Biochemist: The target is a DUF2493 domain-containing protein from Pseudomonadota, with this sequence: MRVLVYGGRDFTRTTTAYRALDALHKKIGIDVVIEGDARGADRIAGFWARKNQIENRKFPIKQIEWNLYGAAAGPIRNQKMLDEGKPEYAVEFPGGRGTADMATRLEKAGIEIYRPLGDA

The starting design is a 90-residue minibinder: NKIDKEIDKFIKEAKKELKKEKKKGSSKEIIEFLRRILKRAKEIKKAKMDDEEKRKQIKLMAKKIQLLKKDPEYRKELKEAFKLGKRLEQ

The predicted pose of the binder on its target:
Amino acid sequence: MRVLVYGGRDFTRTTTAYRALDALHKKIGIDVVIEGDARGADRIAGFWARKNQIENRKFPIKQIEWNLYGAAAGPIRNQKMLDEGKPEYAVEFPGGRGTADMATRLEKAGIEIYRPLGDA
Amino acid sequence: NKIDKEIDKFIKEAKKELKKEKKKGSSKEIIEFLRRILKRAKEIKKAKMDDEEKRKQIKLMAKKIQLLKKDPEYRKELKEAFKLGKRLEQ
């Protein structure tokens, strides 16, 4: 199953995140981890995927994209993860407004979101 | 020199497109995007990067302008992203 993992840039609860991802992997089988390559939740998900020999699809925001889009760069990258990553399921870790934007896009696309640590 | 002429040509074309969009009464999000493109092109001209990298970035920006002109869905999504980006800064 292709799983998009997202959350806050200040999210640092690595051991807790690994336990949640391990449990999910046992339950549904994760074949691909899709993440935005930001610090925090994204990078934790990327490390977990590589540790478990699971394909890690990264969607970083390049410097030119920051230059052209500014604050719009995050929303554009979040939509790209949907359009190109084609997630089947999602995992949300605690975060702020950028995390909420990703959640809104996933809900609009009809993709189920698992919140192992709740909204906060 | 040769890359400078290529960048100048792109800047002239981008200015033309910005003027066209302003005349049409286009949204502030579309205007802001084109202004960011112009700002970046001017920065690239002065930048200490190799000519191949300069061409790559100019080609990317030219492609974005073509999408803006020819793809209504790209145009819509761009506007929405800029609106949301502004809200996220608040």

How does it sit on the target?

Structural biologist: Binder helices 2 and 3 gather around the target's I64, N67, L68 and Y69. Helix 4 runs from target Y69 across A72, P75 and I76 toward R97. All structures and effects on binding here are computed estimates, untested by experiment.

Biochemist: Each mutant is compared with the best design so far, the parent sequence. What does R to H at binder position 40 do?

Structural biologist: Predicted affinity increases, and this mutant becomes the parent sequence. Like arginine, histidine at this helix 2 site rests against target I64, N67 and L68, but it adds a hydrogen bond to N67. Its compact polar ring may suit that amide better. Elsewhere, binder Q57 gains contact with target I64, while binder Y74 loses its hydrogen bond to target Y69.

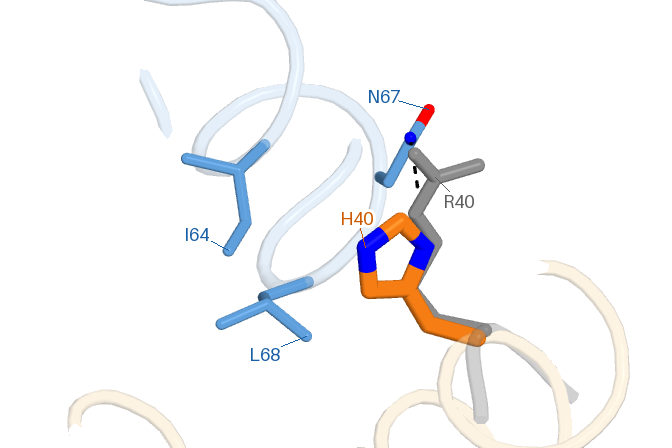
R to H at position 40, with the old side chain gray, the new one orange, and target I64, N67 and L68 blue. Here and below, any dashes link polar atoms that lie close in one sampled model; a bond that most other predictions lack is treated as absent in the text.

Biochemist: What about A to V at position 81 with L to D at 88?

Structural biologist: That mutant ranks far lower. On helix 4, valine extends alanine's contact with target I76 to A72 and P75. Aspartate forms a salt bridge with target R97 but gives up leucine's contact with P75 and its backbone hydrogen bond to R97. Crowding at 81 or lost nonpolar contact at 88 could be responsible.

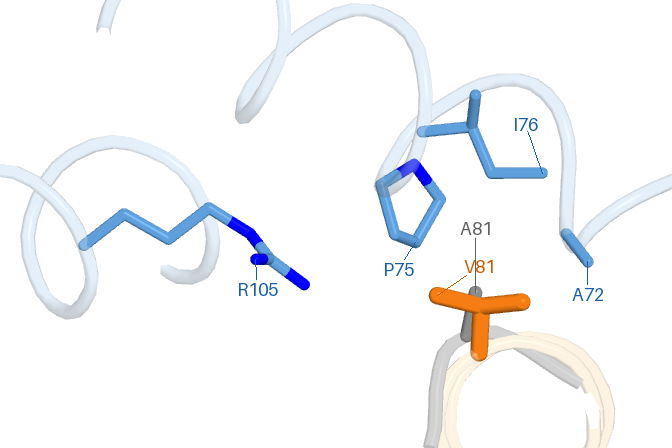
A to V at position 81, with target A72, P75, I76 and R105.

Biochemist: And L to M at position 88 alone?

Structural biologist: Predicted affinity is essentially unchanged, so leucine stays. Methionine still lies against target P75 and R97 and also reaches G98 and D101, though the backbone hydrogen bond goes. Another flexible, nonpolar side chain seems acceptable here.

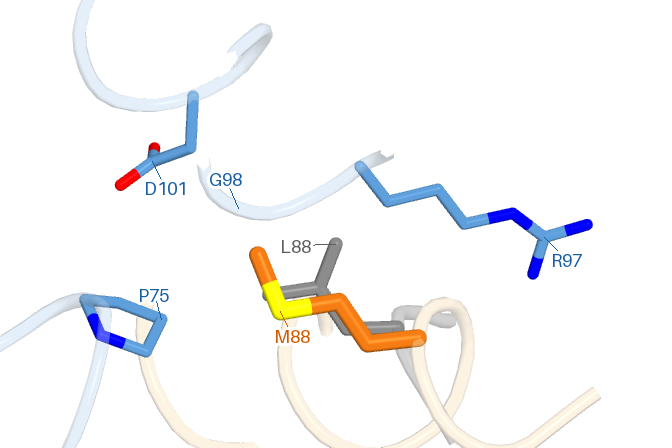
L to M at position 88, with target P75, R97, G98 and D101.

Biochemist: How does E to D at position 80 fare?

Structural biologist: It ranks about level and is not kept. Neither acid makes steady contact with the target from this helix 4 site, which may explain why shortening it matters little.

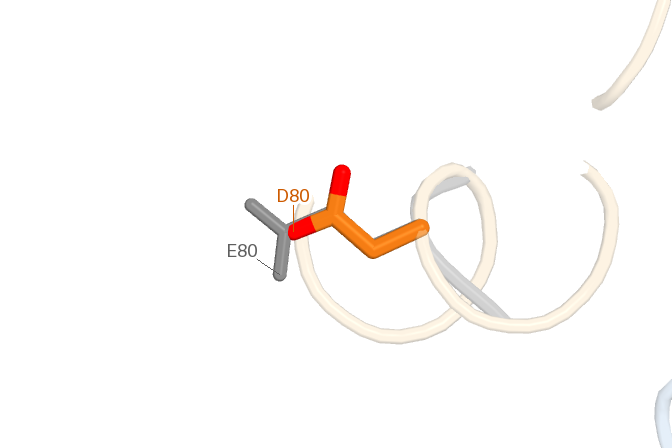
E to D at position 80, with no target residue near enough to draw.

Biochemist: What happens with G to E at position 85 and R to K at 87?

Structural biologist: Predicted affinity decreases sharply, and the binder cannot be placed reliably. In the parent sequence, these helix 4 residues only graze the target, G85 at A71, A72 and P75, and R87 at R97. A charged glutamate may not fit where glycine faces that nonpolar patch, but its effect cannot be separated from lysine's.

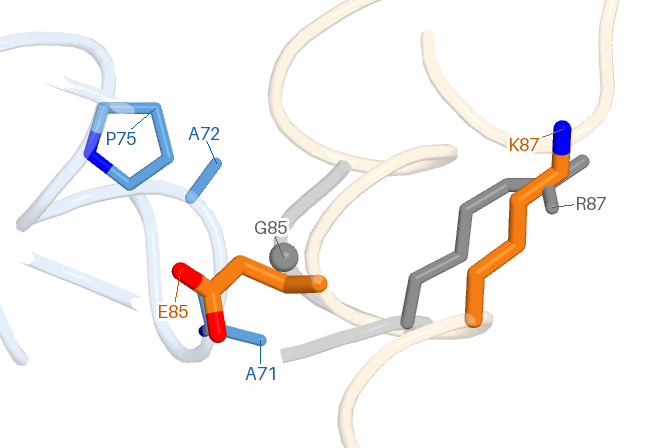
G to E at position 85 and R to K at 87, with target A71, A72 and P75.

Biochemist: What about L to A at position 60?

Structural biologist: The mutant ranks lower. Leucine on helix 3 leans against target I64, whereas alanine makes no lasting contact. Binder K64 now meets target L68, but that apparently cannot replace the lost hydrophobic packing.

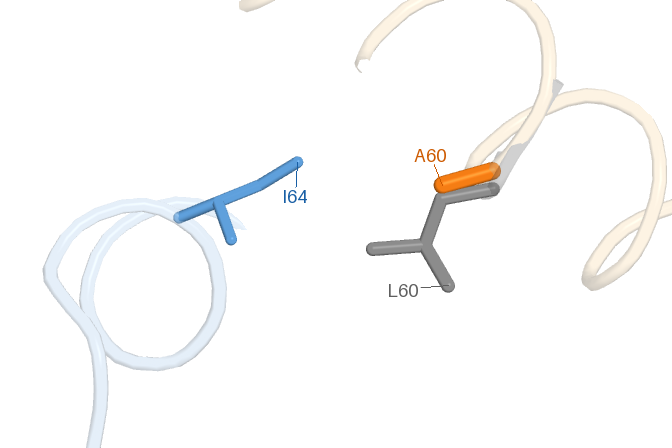
L to A at position 60, with target I64.

Biochemist: And R to I at position 36?

Structural biologist: There is a large decrease in predicted affinity, with no dependable bound arrangement. From helix 2, arginine lies along target L68 and Y69 and hydrogen-bonds to the backbone of N67. Isoleucine is shorter and its side chain cannot donate that bond, so both reach and a polar tip probably matter.

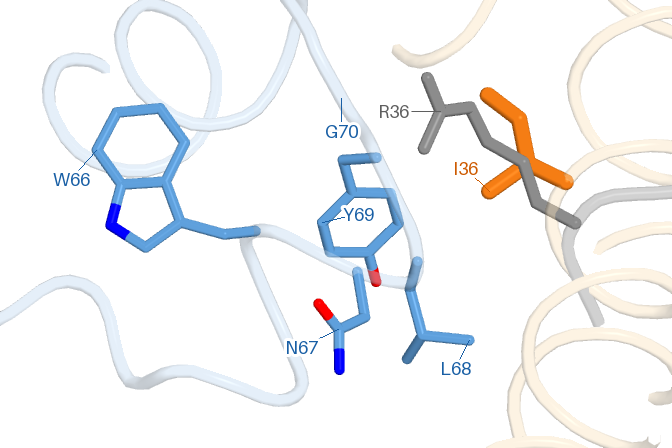
R to I at position 36, with target W66, N67, L68, Y69 and G70.

Biochemist: What does I to L at position 44 do?

Structural biologist: The ranking holds steady, and isoleucine stays. Neither of these similar hydrophobic residues consistently reaches the target from this part of helix 2.

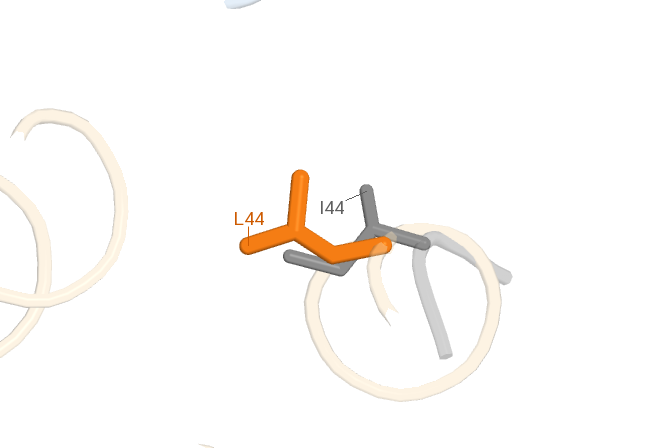
I to L at position 44, with no target residue near enough to draw.

Biochemist: How about L to Y at position 78?

Structural biologist: Predicted affinity decreases. Leucine on helix 4 contacts target Y69; tyrosine keeps that contact, hydrogen-bonds to the Y69 backbone and reaches A72 and I76. Other contacts appear nearby, but binder R36 and F82 lose their packing against target Y69, and binder A81 leaves target I76. The larger ring may gain its contacts at its neighbours' expense.

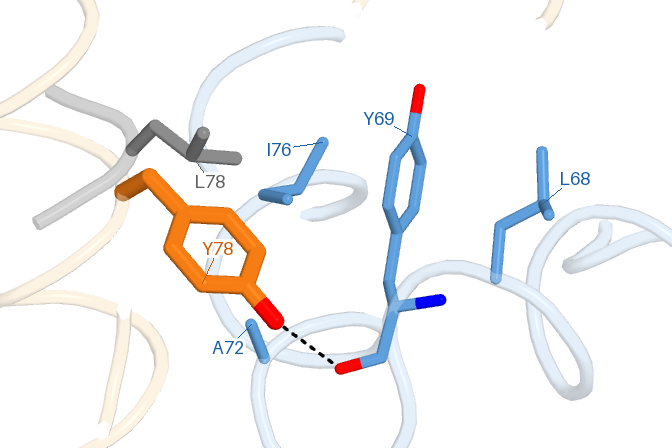
L to Y at position 78, with target L68, Y69, A72 and I76.

Biochemist: What comes of F to H at position 82 with L to N at 88?

Structural biologist: This pair ranks lower. Phenylalanine sits against target Y69 and A72, which histidine only brushes. Asparagine stays against target R97 but loses the backbone hydrogen bond and the P75 contact. Both changes make helix 4 more polar where it covers largely nonpolar surface, so either could contribute.

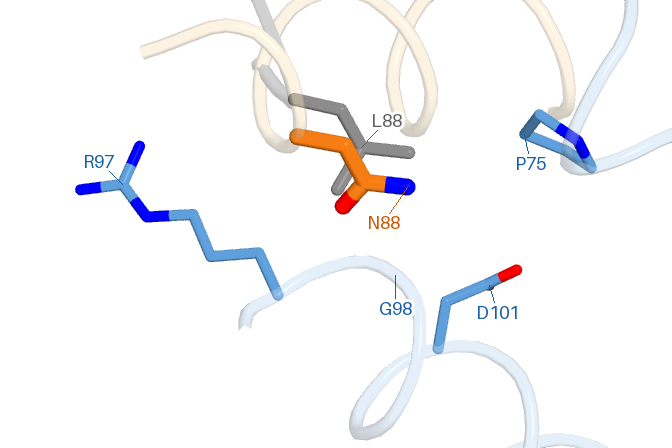
L to N at position 88, with target P75, R97, G98 and D101.

Biochemist: Suppose we combine M to Y at position 61, K to V at 64, Y to R at 74 and A to T at 81?

Structural biologist: Predicted affinity decreases greatly, and the binder's placement becomes uncertain. In the parent sequence, M61 on helix 3 meets target L68, A81 meets target I76, and K64 and Y74 skim target Y69. Larger residues at 61 or 81 might disturb the fit, but no single change can be blamed.

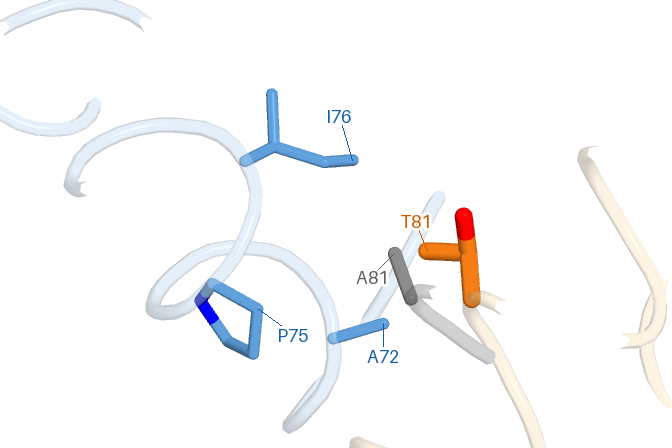
A to T at position 81, with target A72, P75 and I76.

Biochemist: And R to L at position 36, Q to N at 57, R to F at 87 and L to Y at 88?

Structural biologist: That mutant ranks much lower, with no trustworthy model of the complex. The changes affect both ends of the site: binder R36 and Q57 normally meet the target's I64 to Y69 stretch, while R87 and L88 lie by target R97. Losing R36 is a plausible cause, given the isoleucine result, though the others may contribute.

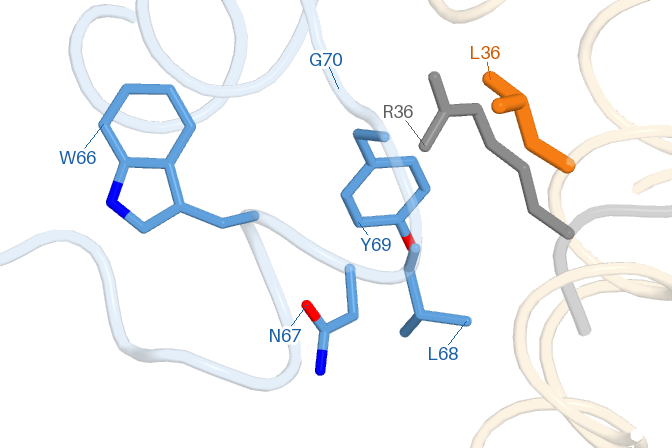
R to L at position 36, with target W66, N67, L68, Y69 and G70.

Biochemist: What about L to F at position 60 with L to I at 84?

Structural biologist: The mutant ranks higher, and both changes enter the parent sequence. Phenylalanine keeps leucine's contact with target I64 and extends to L68. On helix 4, isoleucine retains target P75 but loses D101, and binder Y74 regains its hydrogen bond to target Y69. Broader hydrophobic coverage at 60 would fit the decrease seen with alanine, although neither change appears alone.

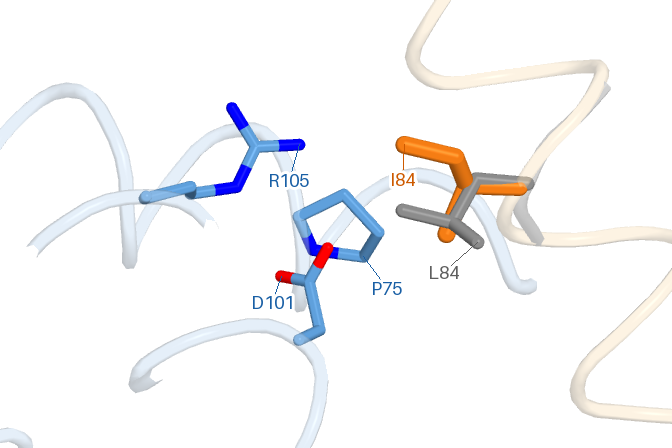
L to I at position 84, with target P75, D101 and R105.

Biochemist: How do R to F at position 36, H to N at 40, K to Q at 64 and A to R at 81 fare together?

Structural biologist: Predicted affinity decreases steeply, and no reliable binding mode emerges. The mutant replaces binder R36 and H40, which both hydrogen-bond to target N67, and K64, which only grazes target Y69. It also puts a long, charged residue where alanine meets target I76. Lost hydrogen bonds and crowding are both possible explanations.

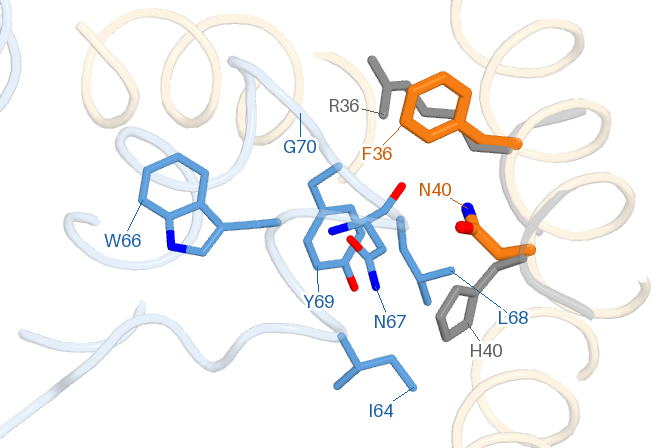
H to N at position 40 and R to F at 36, overlaid on the parent sequence's pose, with target I64 and W66 through G70.

Biochemist: And E to K at position 77, L to I at 78, I to V at 84 and E to A at 89?

Structural biologist: Predicted affinity increases, and all four helix 4 changes are carried forward. Glutamate 77 sits near the like-charged target D83, and lysine turns that likely repulsion into a salt bridge. Valine keeps the contact with target P75, while isoleucine loosens the one with target Y69, and alanine the one with target A71.

Elsewhere, binder E80 gains a salt bridge with target R105, and binder F33 and R36 make new contacts with target L68, though H40 loses its hydrogen bond. Better charge matching is an attractive explanation, but the gain belongs to the whole set.

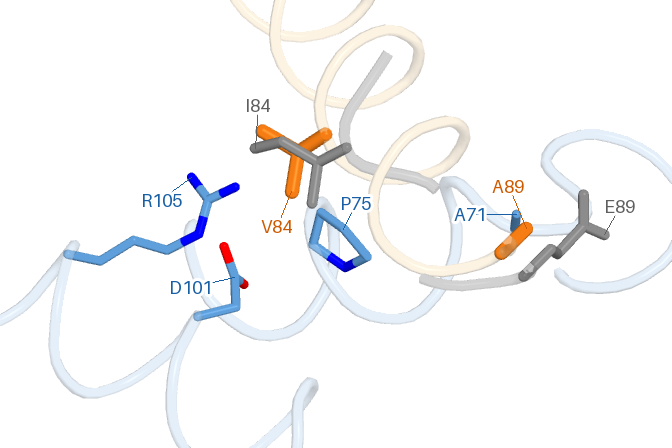
I to V at position 84 and E to A at 89, with target A71, P75, D101 and R105.

Biochemist: What does E to D at position 80 do in this parent sequence?

Structural biologist: Predicted affinity stays about the same, and glutamate remains. Aspartate preserves the salt bridge with target R105, suggesting that either length of acid can serve.

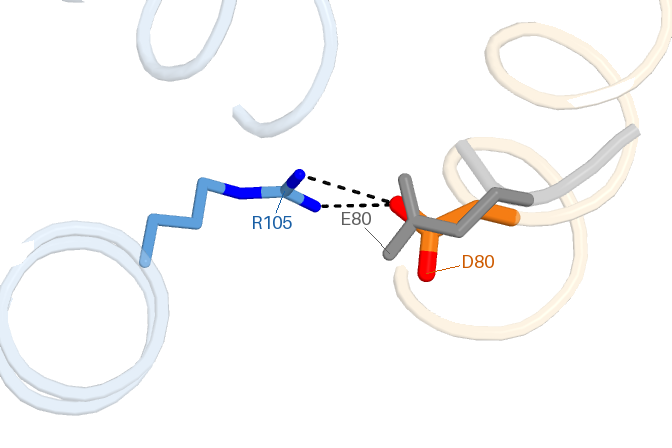
E to D at position 80, with target R105.

Biochemist: How about K to M at position 77, I to F at 78, E to I at 80 and L to M at 88?

Structural biologist: It ranks far lower. The salt bridges to target D83 and R105 disappear: M77 touches target Q79 instead, and I80 has no stable partner. Binder F78 settles against target Y69 and I76, while binder R36 loses Y69, as it does with tyrosine at 78. M88 still covers target P75 and R97 and is neutral alone in an earlier parent sequence, so lost charges or the aromatic ring are likelier causes.

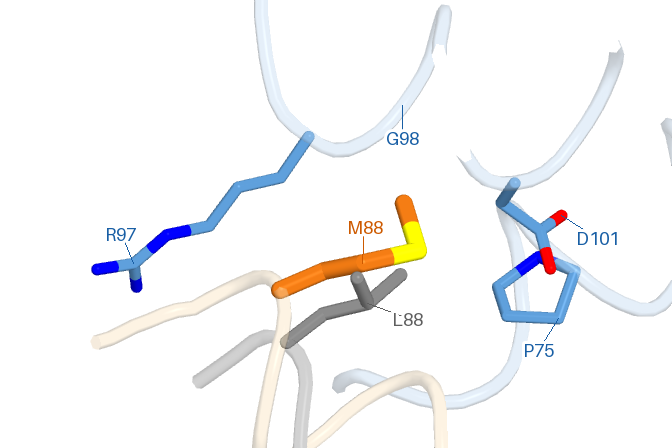
L to M at position 88, with target P75, R97, G98 and D101.

Biochemist: Which design ranks highest overall?

Structural biologist: The one carrying R to H at position 40, L to F at 60, E to K at 77, L to I at 78, L to V at 84 and E to A at 89. It ranks far higher than the start, and its interface is predicted with confidence.

Its sequence is: NKIDKEIDKFIKEAKKELKKEKKKGSSKEIIEFLRRILKHAKEIKKAKMDDEEKRKQIKFMAKKIQLLKKDPEYRKKIKEAFKVGKRLAQ

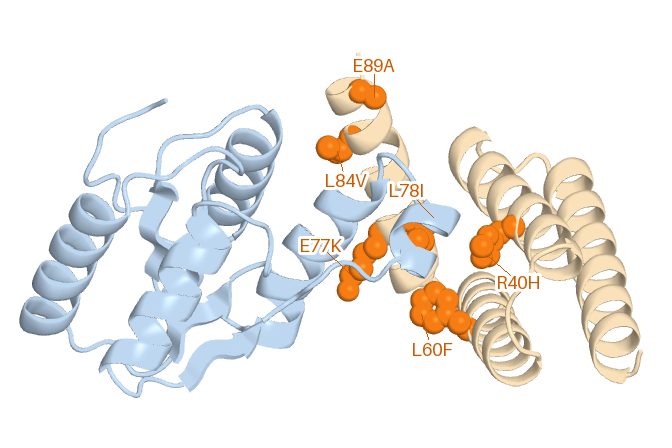
The final complex, with the target pale blue, the binder pale orange and side chains that differ from the start as orange spheres.

Biochemist: So what does this target want from a binder?

Structural biologist: The predictions favor hydrophobic cover for target I64, L68 and Y69, supplied by binder F33, I37, F60, M61 and F82. Beside it, they favor arginine at 36, hydrogen-bonding to the target backbone, and histidine at 40 against target N67. Binder Y74 adds a hydrogen bond to target Y69.

Along helix 4, the favored design keeps small residues at 81 and 85 and nonpolar ones at 84 and 88 over target P75, with leucine or methionine serving at 88. It sets a positive charge at 77 opposite target D83 and an acid at 80 opposite target R105.

The predictions argue most directly against isoleucine at 36, alanine at 60 and tyrosine at 78. With less certainty, because the changes come in groups, they also discourage bulk at 81 or 85, polar residues at 82 or 88, phenylalanine at 78 and removal of the charges at 77 and 80.